Editing an antibody Fv against a VOC family protein

The starting design was an antibody Fv with no settled way of sitting on its target, a VOC family protein from a Thermoleophilia bacterium: modelling could not place it with confidence. Every structure here was computed, and every effect on binding came from calculation rather than experiment.

Target sequence, possibly one domain of the protein: MSHARGRILSGVVDHVGIRVADLPASRRLYEAALAELGFSVQSEGEFEGDAYVLIGRDGGDDFALHSVGTKAGRDRVTTGAHIAFVASDDGAVERWHAAAVRHGATDNGAPGLRPEYSGRYFAAFVLDLDGNNVEAVFQR

Starting Fv: VH: EVQLVESGGNLVQPGGSLRLSCEVSGFTLSDYYMSWVRQAPGQGLEWLSIIFRGGTTFYAESVKDRFTISRPDSKNTLYLQMNSLRAEDTGTYFCARIDITISFGMDVWGQGTTVTVSS VL: DIQMTQSPSSLSASVGDRVTITCQASQDIYNMLNWYQQKPGKAPKLLIYGASNLQTGVSSKFSGSGSGTHFTLTISSLQPEDIATYYCQQSYDDVYSFGGGTKVEIK

Structure prediction before any mutation:
């Protein structure tokens, strides 16, 4: 389908989707956390019987949550992935991490500078409900 | 060993200002979220403000724009600057430590300092 | 802001009684609900976090249950040292709020 206005089109990845064990619970987590980064649920529905939720801004579909289906290739939960979301400043990283932990994520690295990555890297990490390592980062 | 000690409570007139301090020991202040909570005489607890580890702050609507929470890292001290004080600000003021790993529970509290706003 | 309604506002019970205090949130707060005990003239003390988890060093006579909008604190056998006001508090939003408190006394 069409991409939303205002989405940044540069870079390697156009959009990302993950498959989750409990879509209502994961939606709660990701919707609350990504709201702190300026994203919201843009649409939801079903594709070939599998429910989905699209998160982005300005009609974008940058990130998708999918329910587990029964067809091959759609019947397994995404786990062990690493996804880093862009934050606008240090405060957004902090609010993102707090929101994620409040809504069921496990702390996996408190907000702070990461000099081992670069002198300007401010990030936080959580494990989502399926064990993916999710990050928010602001690169000063 | 972990301890929070509030100070700076006093009698002030309406419209006045006051700064409360919360000195910590037994832990590194900058590793925790911190909060102020007050209690009017004979009344319940009222949450006032939180400061995140990196300095992000939030306030209860009743004190927003009048109170400022701060935590200069060099001092091991949490502050609450209170301006434009009103009679309804009278009460005991507690500082509390927040632990995000226990549902953002306030796991350590000070004994409180008393503020009286009266003509 | 999320409103937290506690009931009853006060209660009187006999030594050994099972005491139940309830707390209702104005919206779904999932399990982000903490319970505190405040004895007269003292600072509050955290008892239960995340609706049902007992804080370190707190007696197992206290237990919590509930999720969503309805929560309960139970004292299995009331003793004189349990005379206090009990508060629920939501930590779901960045702007926290307490319930109005429940004062517990011995008959």
């Amino acid at each position: 389908m069409s991409h939303a206005r205002g989405r940044i089109l540069s870079g390697v990845v156009d959009h990302v989707g993950i498959r989750v064990a409990d879509l209502p619970a994961s939606r709660r987590l990701y919707e609350a956390a990504l709201a702190e980064l300026g994203f919201s649920v843009q649409s939801e529905g079903e594709f070939e019987g599998d429910a989905y939720v699209l998160i982005g801004r300005d009609g974008g579909d940058d990130f998708a949550l999918h329910s587990v289906g029964t067809k091959a290739g759609r019947d397994r939960v995404t786990t062990g992935a690493h996804i880093a979301f862009v934050a606008s400043d240090d405060g957004a990283v902090e609010r993102w991490h707090a929101a994620a932990v409040r809504h069921g994520a496990t702390d996996n690295g408190a907000p702070g500078l990461r000099p081992e990555y670069s002198g300007r890297y401010f990030a936080a990490f959580v494990l989502d409900l399926d064990g993916n390592n999710v990050e928010a980062v602001f690169q000063r | 060993e972990v301890q929070l000690v509030e100070s700076g409570g006093n009698l002030v007139q309406p419209g006045g200002s006051l700064r409360l301090s919360c000195e910590v020991s037994g832990f590194t202040l900058s590793d925790y979220y911190m909060s102020w909570v007050r209690q009017a005489p004979g009344q319940g607890l009222e949450w006032l403000s939180i400061i995140f580890r990196g300095g992000t702050t939030f306030y209860a609507e009743s004190v927003k724009d009048r109170f400022t929470i701060s935590r200069p890292d060099s001092k091991n001290t949490l502050y609450l600057q209170m301006n434009s004080l009103r009679a309804e600000d009278t009460g005991t003021y507690f500082c509390a430590r927040i632990d995000i790993t226990i549902s953002f529970g306030m796991d350590v509290w000070g004994q409180g300092t008393t503020v009286t706003v009266s003509s | 802001d999320i409103q937290m309604t506690q009931s009853p506002s006060s209660l009187s019970a006999s030594v050994g009684d099972r005491v139940t205090i309830t707390c209702q949130a104005s919206q779904d707060i999932y399990n982000m609900l903490n319970w505190y005990q405040q004895k007269p003239g003292k600072a509050p003390k955290l008892l239960i976090y995340g609706a049902s988890n007992l804080q370190t060093g707190v007696s197992s006579k206290f237990s919590g249950s509930g999720s969503g909008t309805h929560f309960t604190l139970t004292i299995s056998s009331l003793q004189p040292e349990d005379i206090a006001t009990y508060y629920c508090q939501q930590s779901y939003d960045d702007v926290y709020s307490f319930g109005g408190g429940t004062k517990v006394e011995i008959k």

Residues are numbered sequentially along each chain, not by an antibody scheme. Binder residues carry a VH or VL label, and the rest belong to the target. Each mutant was made from, and compared with, the best design so far, called the template.

The first mutant combined VH Phe52Asp, VH Phe104Leu and VL Tyr92Leu, and the predicted call was worse. It removed aromatic rings from CDR-H2, H3 and L3, but neither design had a reliable pose, so no lost contact could be blamed.

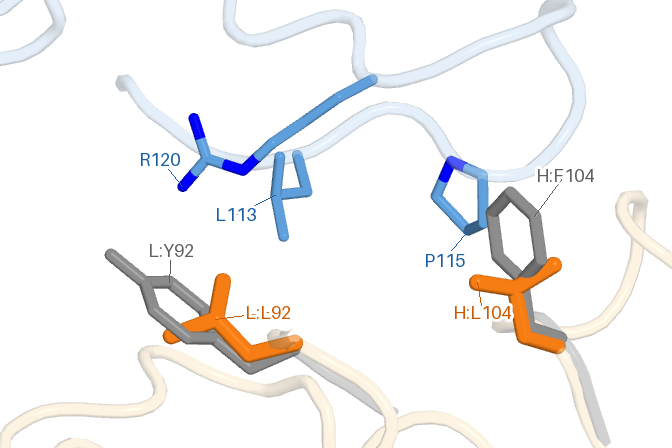
VH Phe104Leu and VL Tyr92Leu near target Leu113, Pro115 and Arg120, with the old binder laid onto the new pose, old side chains gray, new ones orange and target residues blue. Here and below, any dashes link polar atoms that lie close in one sampled model; the text goes by what most predictions agree on, which may be fewer bonds.

The VH Phe104Gln, VL Met32Trp mutant showed poorer predicted binding. It made CDR-H3 more polar and CDR-L1 bulkier, and its placement remained uncertain.

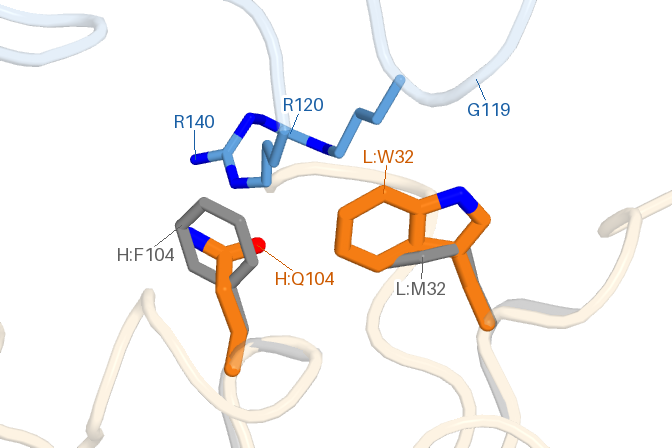
VH Phe104Gln and VL Met32Trp by target Gly119, Arg120 and Arg140, with the old binder overlaid on the new pose.

With VH Phe52Leu and VH Ile100Leu, the target was expected to be held more weakly. Both positions stayed hydrophobic while changing shape, but there was no dependable interface to explain the drop.

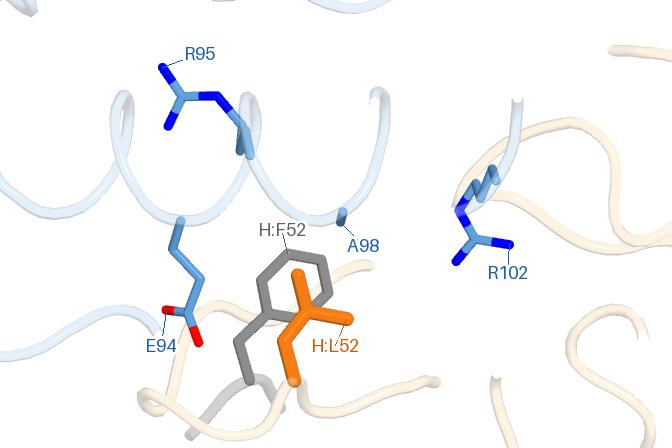
VH Phe52Leu with target Glu94, Arg95, Ala98 and Arg102.

For VH Tyr33Lys, VH Ile100Val and VL Asp93Gln, the computed verdict was worse. Adding a positive charge in CDR-H1, trimming CDR-H3 and neutralising an acid in CDR-L3 left the Fv without a defined site.

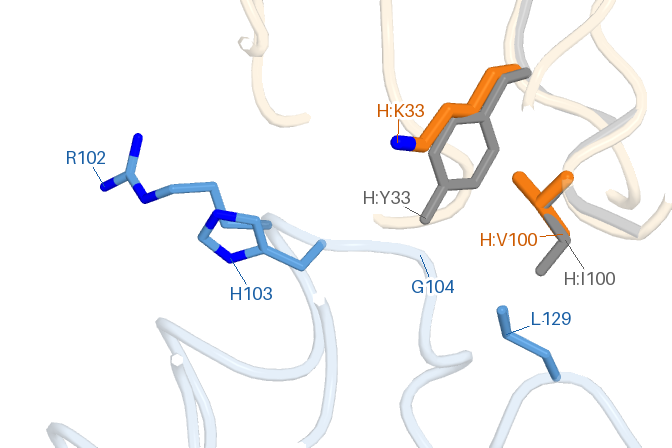
VH Tyr33Lys and Ile100Val near target Arg102, His103, Gly104 and Leu129, with the old binder overlaid on the new pose.

The mutant carrying VH Phe52Leu, VH Ile100Gly and VL Met32Trp bound less well in the model. Glycine may have loosened CDR-H3, though no trustworthy contacts were available to support that.

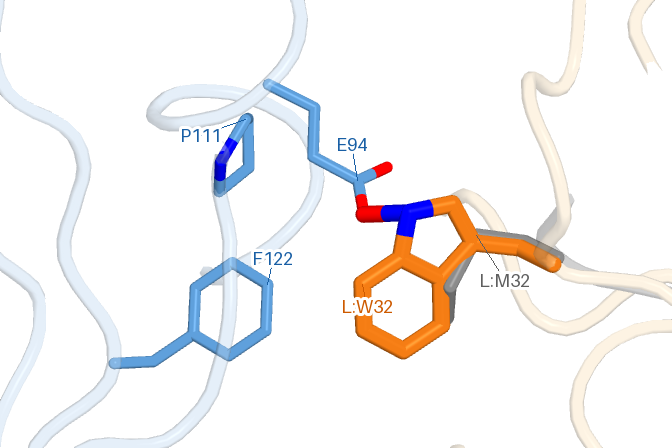
VL Met32Trp with target Glu94, Pro111 and Phe122, the old binder laid onto the new pose.

Adopting VH Ile100Thr and VL Asp93Met was predicted to weaken the hold. One position became more polar and the other more hydrophobic, and the pose stayed unresolved. The starting design was still the template.

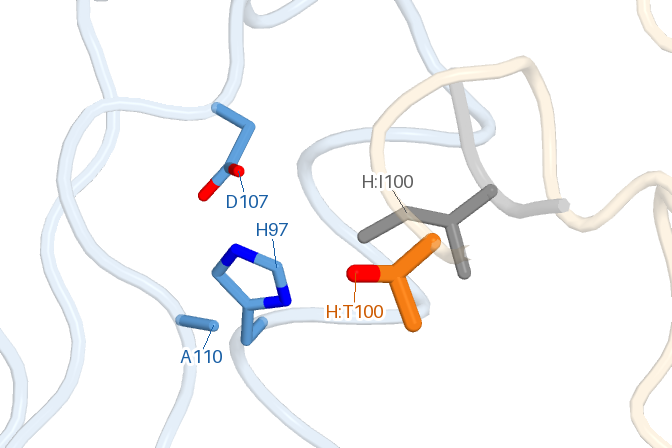
VH Ile100Thr with target His97, Asp107 and Ala110.

VH Arg53Lys with VH Gly54Ala drew a prediction of better binding. The Fv now sat in a confident pose, mainly against the target helix running through Glu94, Ala98 and Arg102. In CDR-H2, VH Ala54 made a backbone hydrogen bond to Glu94 and packed against Glu94 and Phe122, while VH Lys53 only grazed Glu94 and Ala110. Alanine adds a methyl group and restricts the backbone, which may have steadied the loop, but the edits were not tested apart. This mutant became the template.

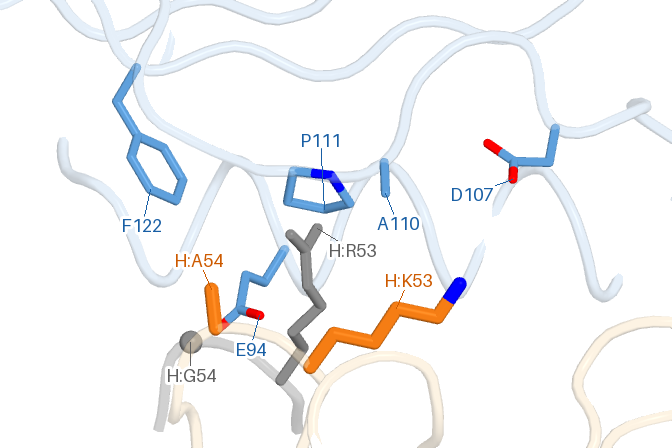
VH Arg53Lys and Gly54Ala with target Glu94, Asp107, Ala110, Pro111 and Phe122.

The VL Asp94Tyr mutant showed far poorer predicted binding. The CDR-L3 aspartate had formed a salt bridge with Arg102, while lying close to the like charge of Glu36. With tyrosine there was no reliable pose, suggesting that the bridge was worth more than the repulsion cost.

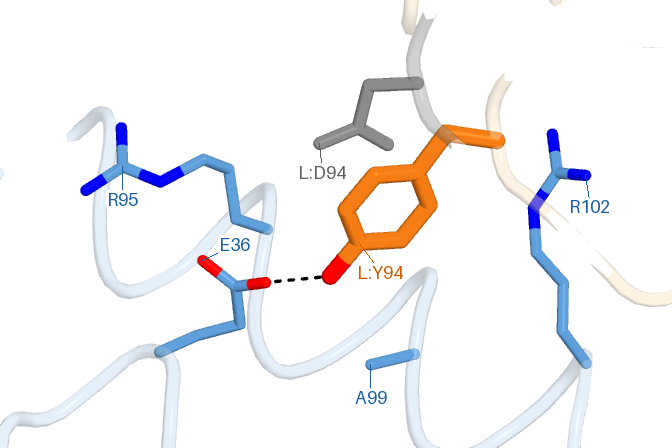
VL Asp94Tyr with target Glu36, Arg95, Ala99 and Arg102.

With VH Ile100Asp and VH Phe104Leu, the modelled grip was much weaker. VH Phe104 had lain against Ala98, Val101 and Arg102, and VH Ile100 had brushed His97 and Val101. The mutant lost its defined placement. A smaller side chain on that largely nonpolar patch, a charge beside it, or both could have been responsible.

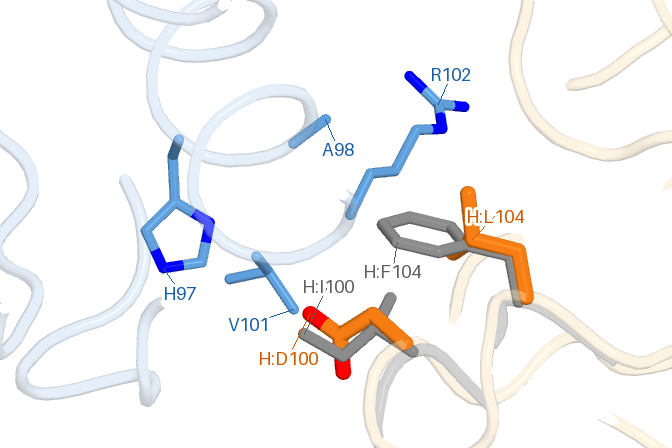
VH Ile100Asp and Phe104Leu, laid onto the template's pose, with target His97, Ala98, Val101 and Arg102.

For VH Ile100Tyr and VL Tyr30Gln, the predicted call was no real difference. VH Tyr100 reached further than isoleucine, packing against His97, Asp107 and Ala110 and hydrogen bonding to Asp107. In CDR-L1, VL Gln30 kept the tyrosine's contact with Arg28 but gave up His103. Elsewhere, VH Thr56 gained packing against Arg95, and VL Tyr92 a hydrogen bond to His103. Gains and losses may have cancelled, and the template was kept.

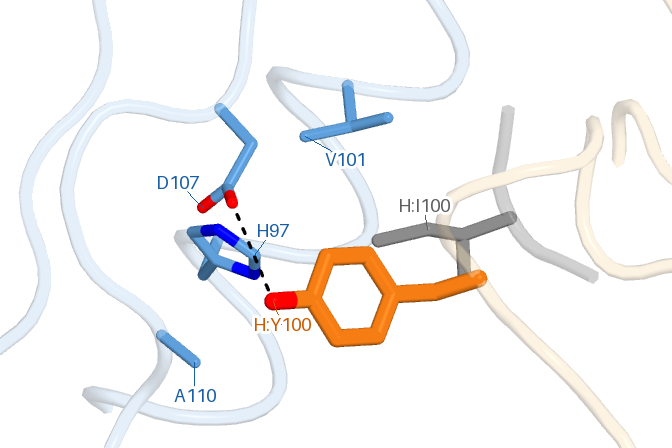
VH Ile100Tyr with target His97, Val101, Asp107 and Ala110.

The VL Asp94Leu mutant showed much worse computed binding. Leucine is far closer to aspartate in size than tyrosine is, yet the pose became uncertain here too. Neither replacement can pair with the charge of Arg102, the likeliest common cause.

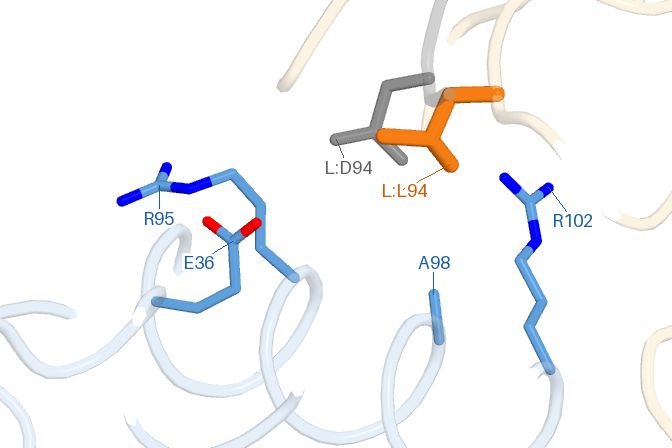
VL Asp94Leu with target Glu36, Arg95, Ala98 and Arg102.

Introducing VH Gly55Tyr and VH Phe58Trp was expected to loosen the hold greatly. VH Gly55 had just touched Glu94, and VH Phe58 had rested on Arg95. The larger side chains may have crowded CDR-H2 against the helix, but the mutant had no credible pose in which to check.

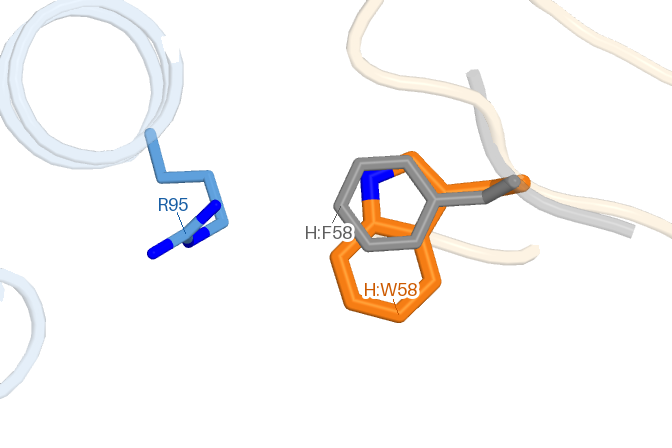
VH Phe58Trp with target Arg95.

VH Phe104Trp, VL Asp93Glu and VL Asp94Lys were together judged far worse in the model. All these positions had met Arg102, VL Asp93 only lightly, and the Fv could no longer be placed. Lysine turned the salt-bridge partner into a like charge, a plausible cause given the other edits at VL 94, although the bulkier tryptophan could also have contributed.

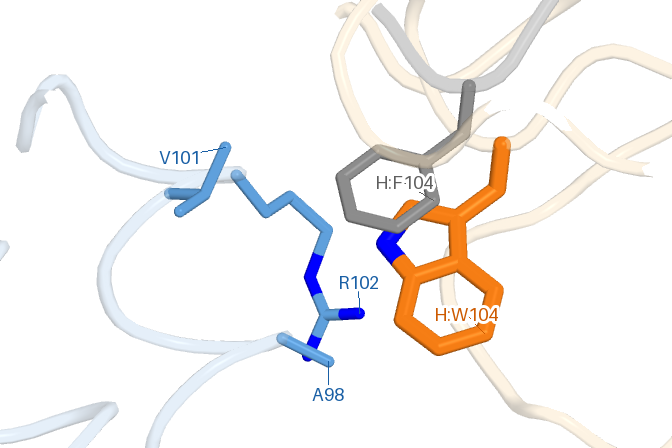
VH Phe104Trp with target Ala98, Val101 and Arg102.

The VH Gly55Arg mutant showed much poorer predicted binding. An arginine beside Glu94 might have formed a salt bridge, but the glycine's slight contact gave way to an unresolved pose. As with tyrosine, there may have been too little room, or the loop may need a backbone conformation that glycine adopts most easily.

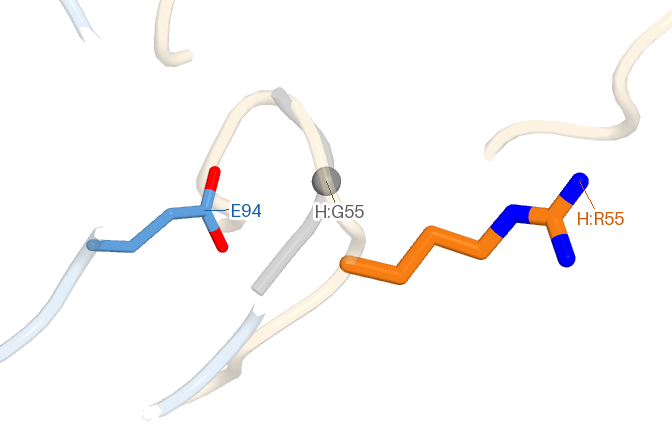
VH Gly55Arg with target Glu94.

With VH Phe52Ala and VH Phe104Tyr, the target was predicted to be held far more weakly. VH Phe52 had covered Glu94 and Ala98, and VH Phe104 had also met Ala98. Alanine removed a ring and tyrosine brought a hydroxyl toward nonpolar surface; either might explain why the placement was lost.

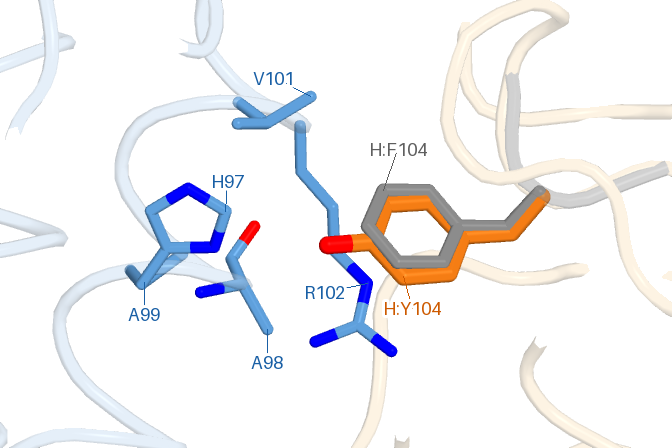
VH Phe52Ala's partner edit, VH Phe104Tyr, laid onto the template's pose, with target His97, Ala98, Ala99, Val101 and Arg102.

For VL Tyr92Glu, the computed call was far better. The tyrosine had packed against His103, whereas the glutamate hydrogen bonded to it. An acid probably also suited the positive surroundings created by Arg102 and Arg28. As a lone edit it could take the credit, and the mutant became the template.

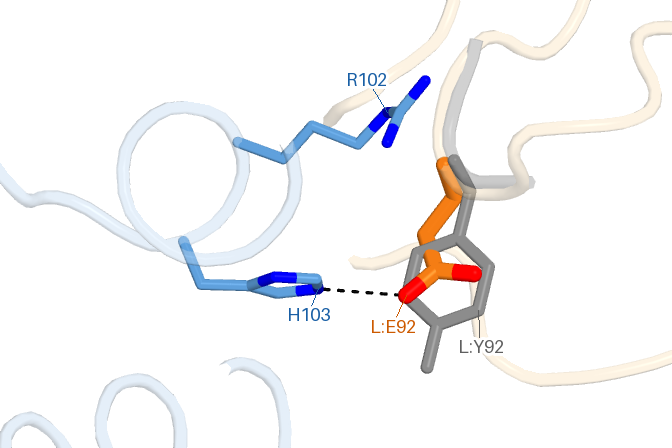
VL Tyr92Glu with target Arg102 and His103.

The mutant with VH Lys53Arg, VL Asn31Asp and VL Met32Leu showed better predicted binding. VL Asn31 had only skimmed Arg28, and the aspartate formed a salt bridge with it. VL Leu32 packed against Arg102 as methionine had. The restored VH Arg53 still touched Glu94 and Ala110 lightly, and now grazed Asp107 too. The new bridge was the most obvious gain, though it was not isolated. VL Glu92 lost its hydrogen bond to His103, so that bond may not have been its whole value. All three edits were kept.

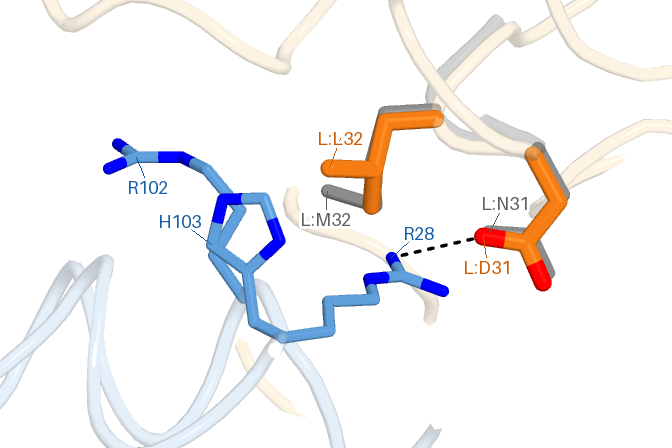
VL Asn31Asp and Met32Leu with target Arg28, Arg102 and His103.

That mutant was the best overall, with a confident interface and far better predicted binding than the start. It differed from the start by VH Gly54Ala, VL Asn31Asp, VL Met32Leu and VL Tyr92Glu. Since VH 53 had returned to arginine, lysine was not needed for the pose in this background.

Final Fv: VH: EVQLVESGGNLVQPGGSLRLSCEVSGFTLSDYYMSWVRQAPGQGLEWLSIIFRAGTTFYAESVKDRFTISRPDSKNTLYLQMNSLRAEDTGTYFCARIDITISFGMDVWGQGTTVTVSS VL: DIQMTQSPSSLSASVGDRVTITCQASQDIYDLLNWYQQKPGKAPKLLIYGASNLQTGVSSKFSGSGSGTHFTLTISSLQPEDIATYYCQQSEDDVYSFGGGTKVEIK

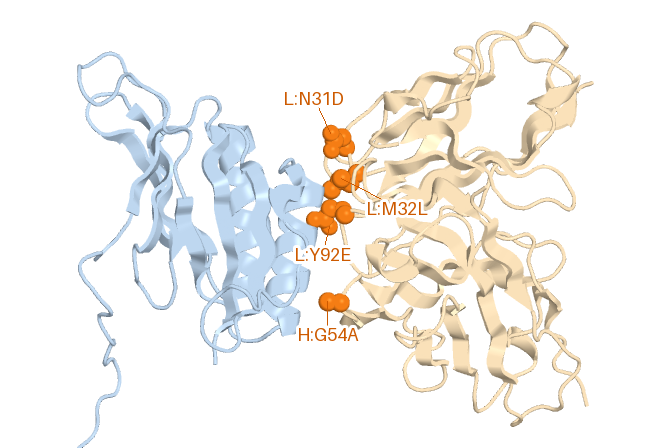
The whole final complex, with the target pale blue, the binder pale orange and side chains that differ from the start as orange spheres.

Against this target, the predictions favored an acidic VL facing the basic residues. VL Asp94 paired with Arg102 and VL Asp31 with Arg28, while VL Glu92 lay against His103. The backbones of VL Ser91 and Glu92 also hydrogen bonded to Arg102, VL Leu32 packed against it, and VL Tyr30 covered Arg28 and His103.

On VH, they favored aromatic and hydrophobic side chains along the helix: VH Tyr33 and Phe52 over Ala98, VH Phe58 on Arg95, VH Ile100 on Val101, and VH Phe104 across Ala98, Val101 and Arg102. Around Glu94 they favored small residues, with VH Ala54 and Thr56 supplying hydrogen bonds and glycine between them. VH 100 accepted tyrosine in one combination, without a net gain.

The clearest things to avoid, by these predictions, were removing the acid at VL 94 and putting a large side chain at VH 55. Every mutant that replaced VH Phe52, Phe58 or Phe104 also fared worse, but always alongside other edits, so the case for keeping each of those rings is less direct.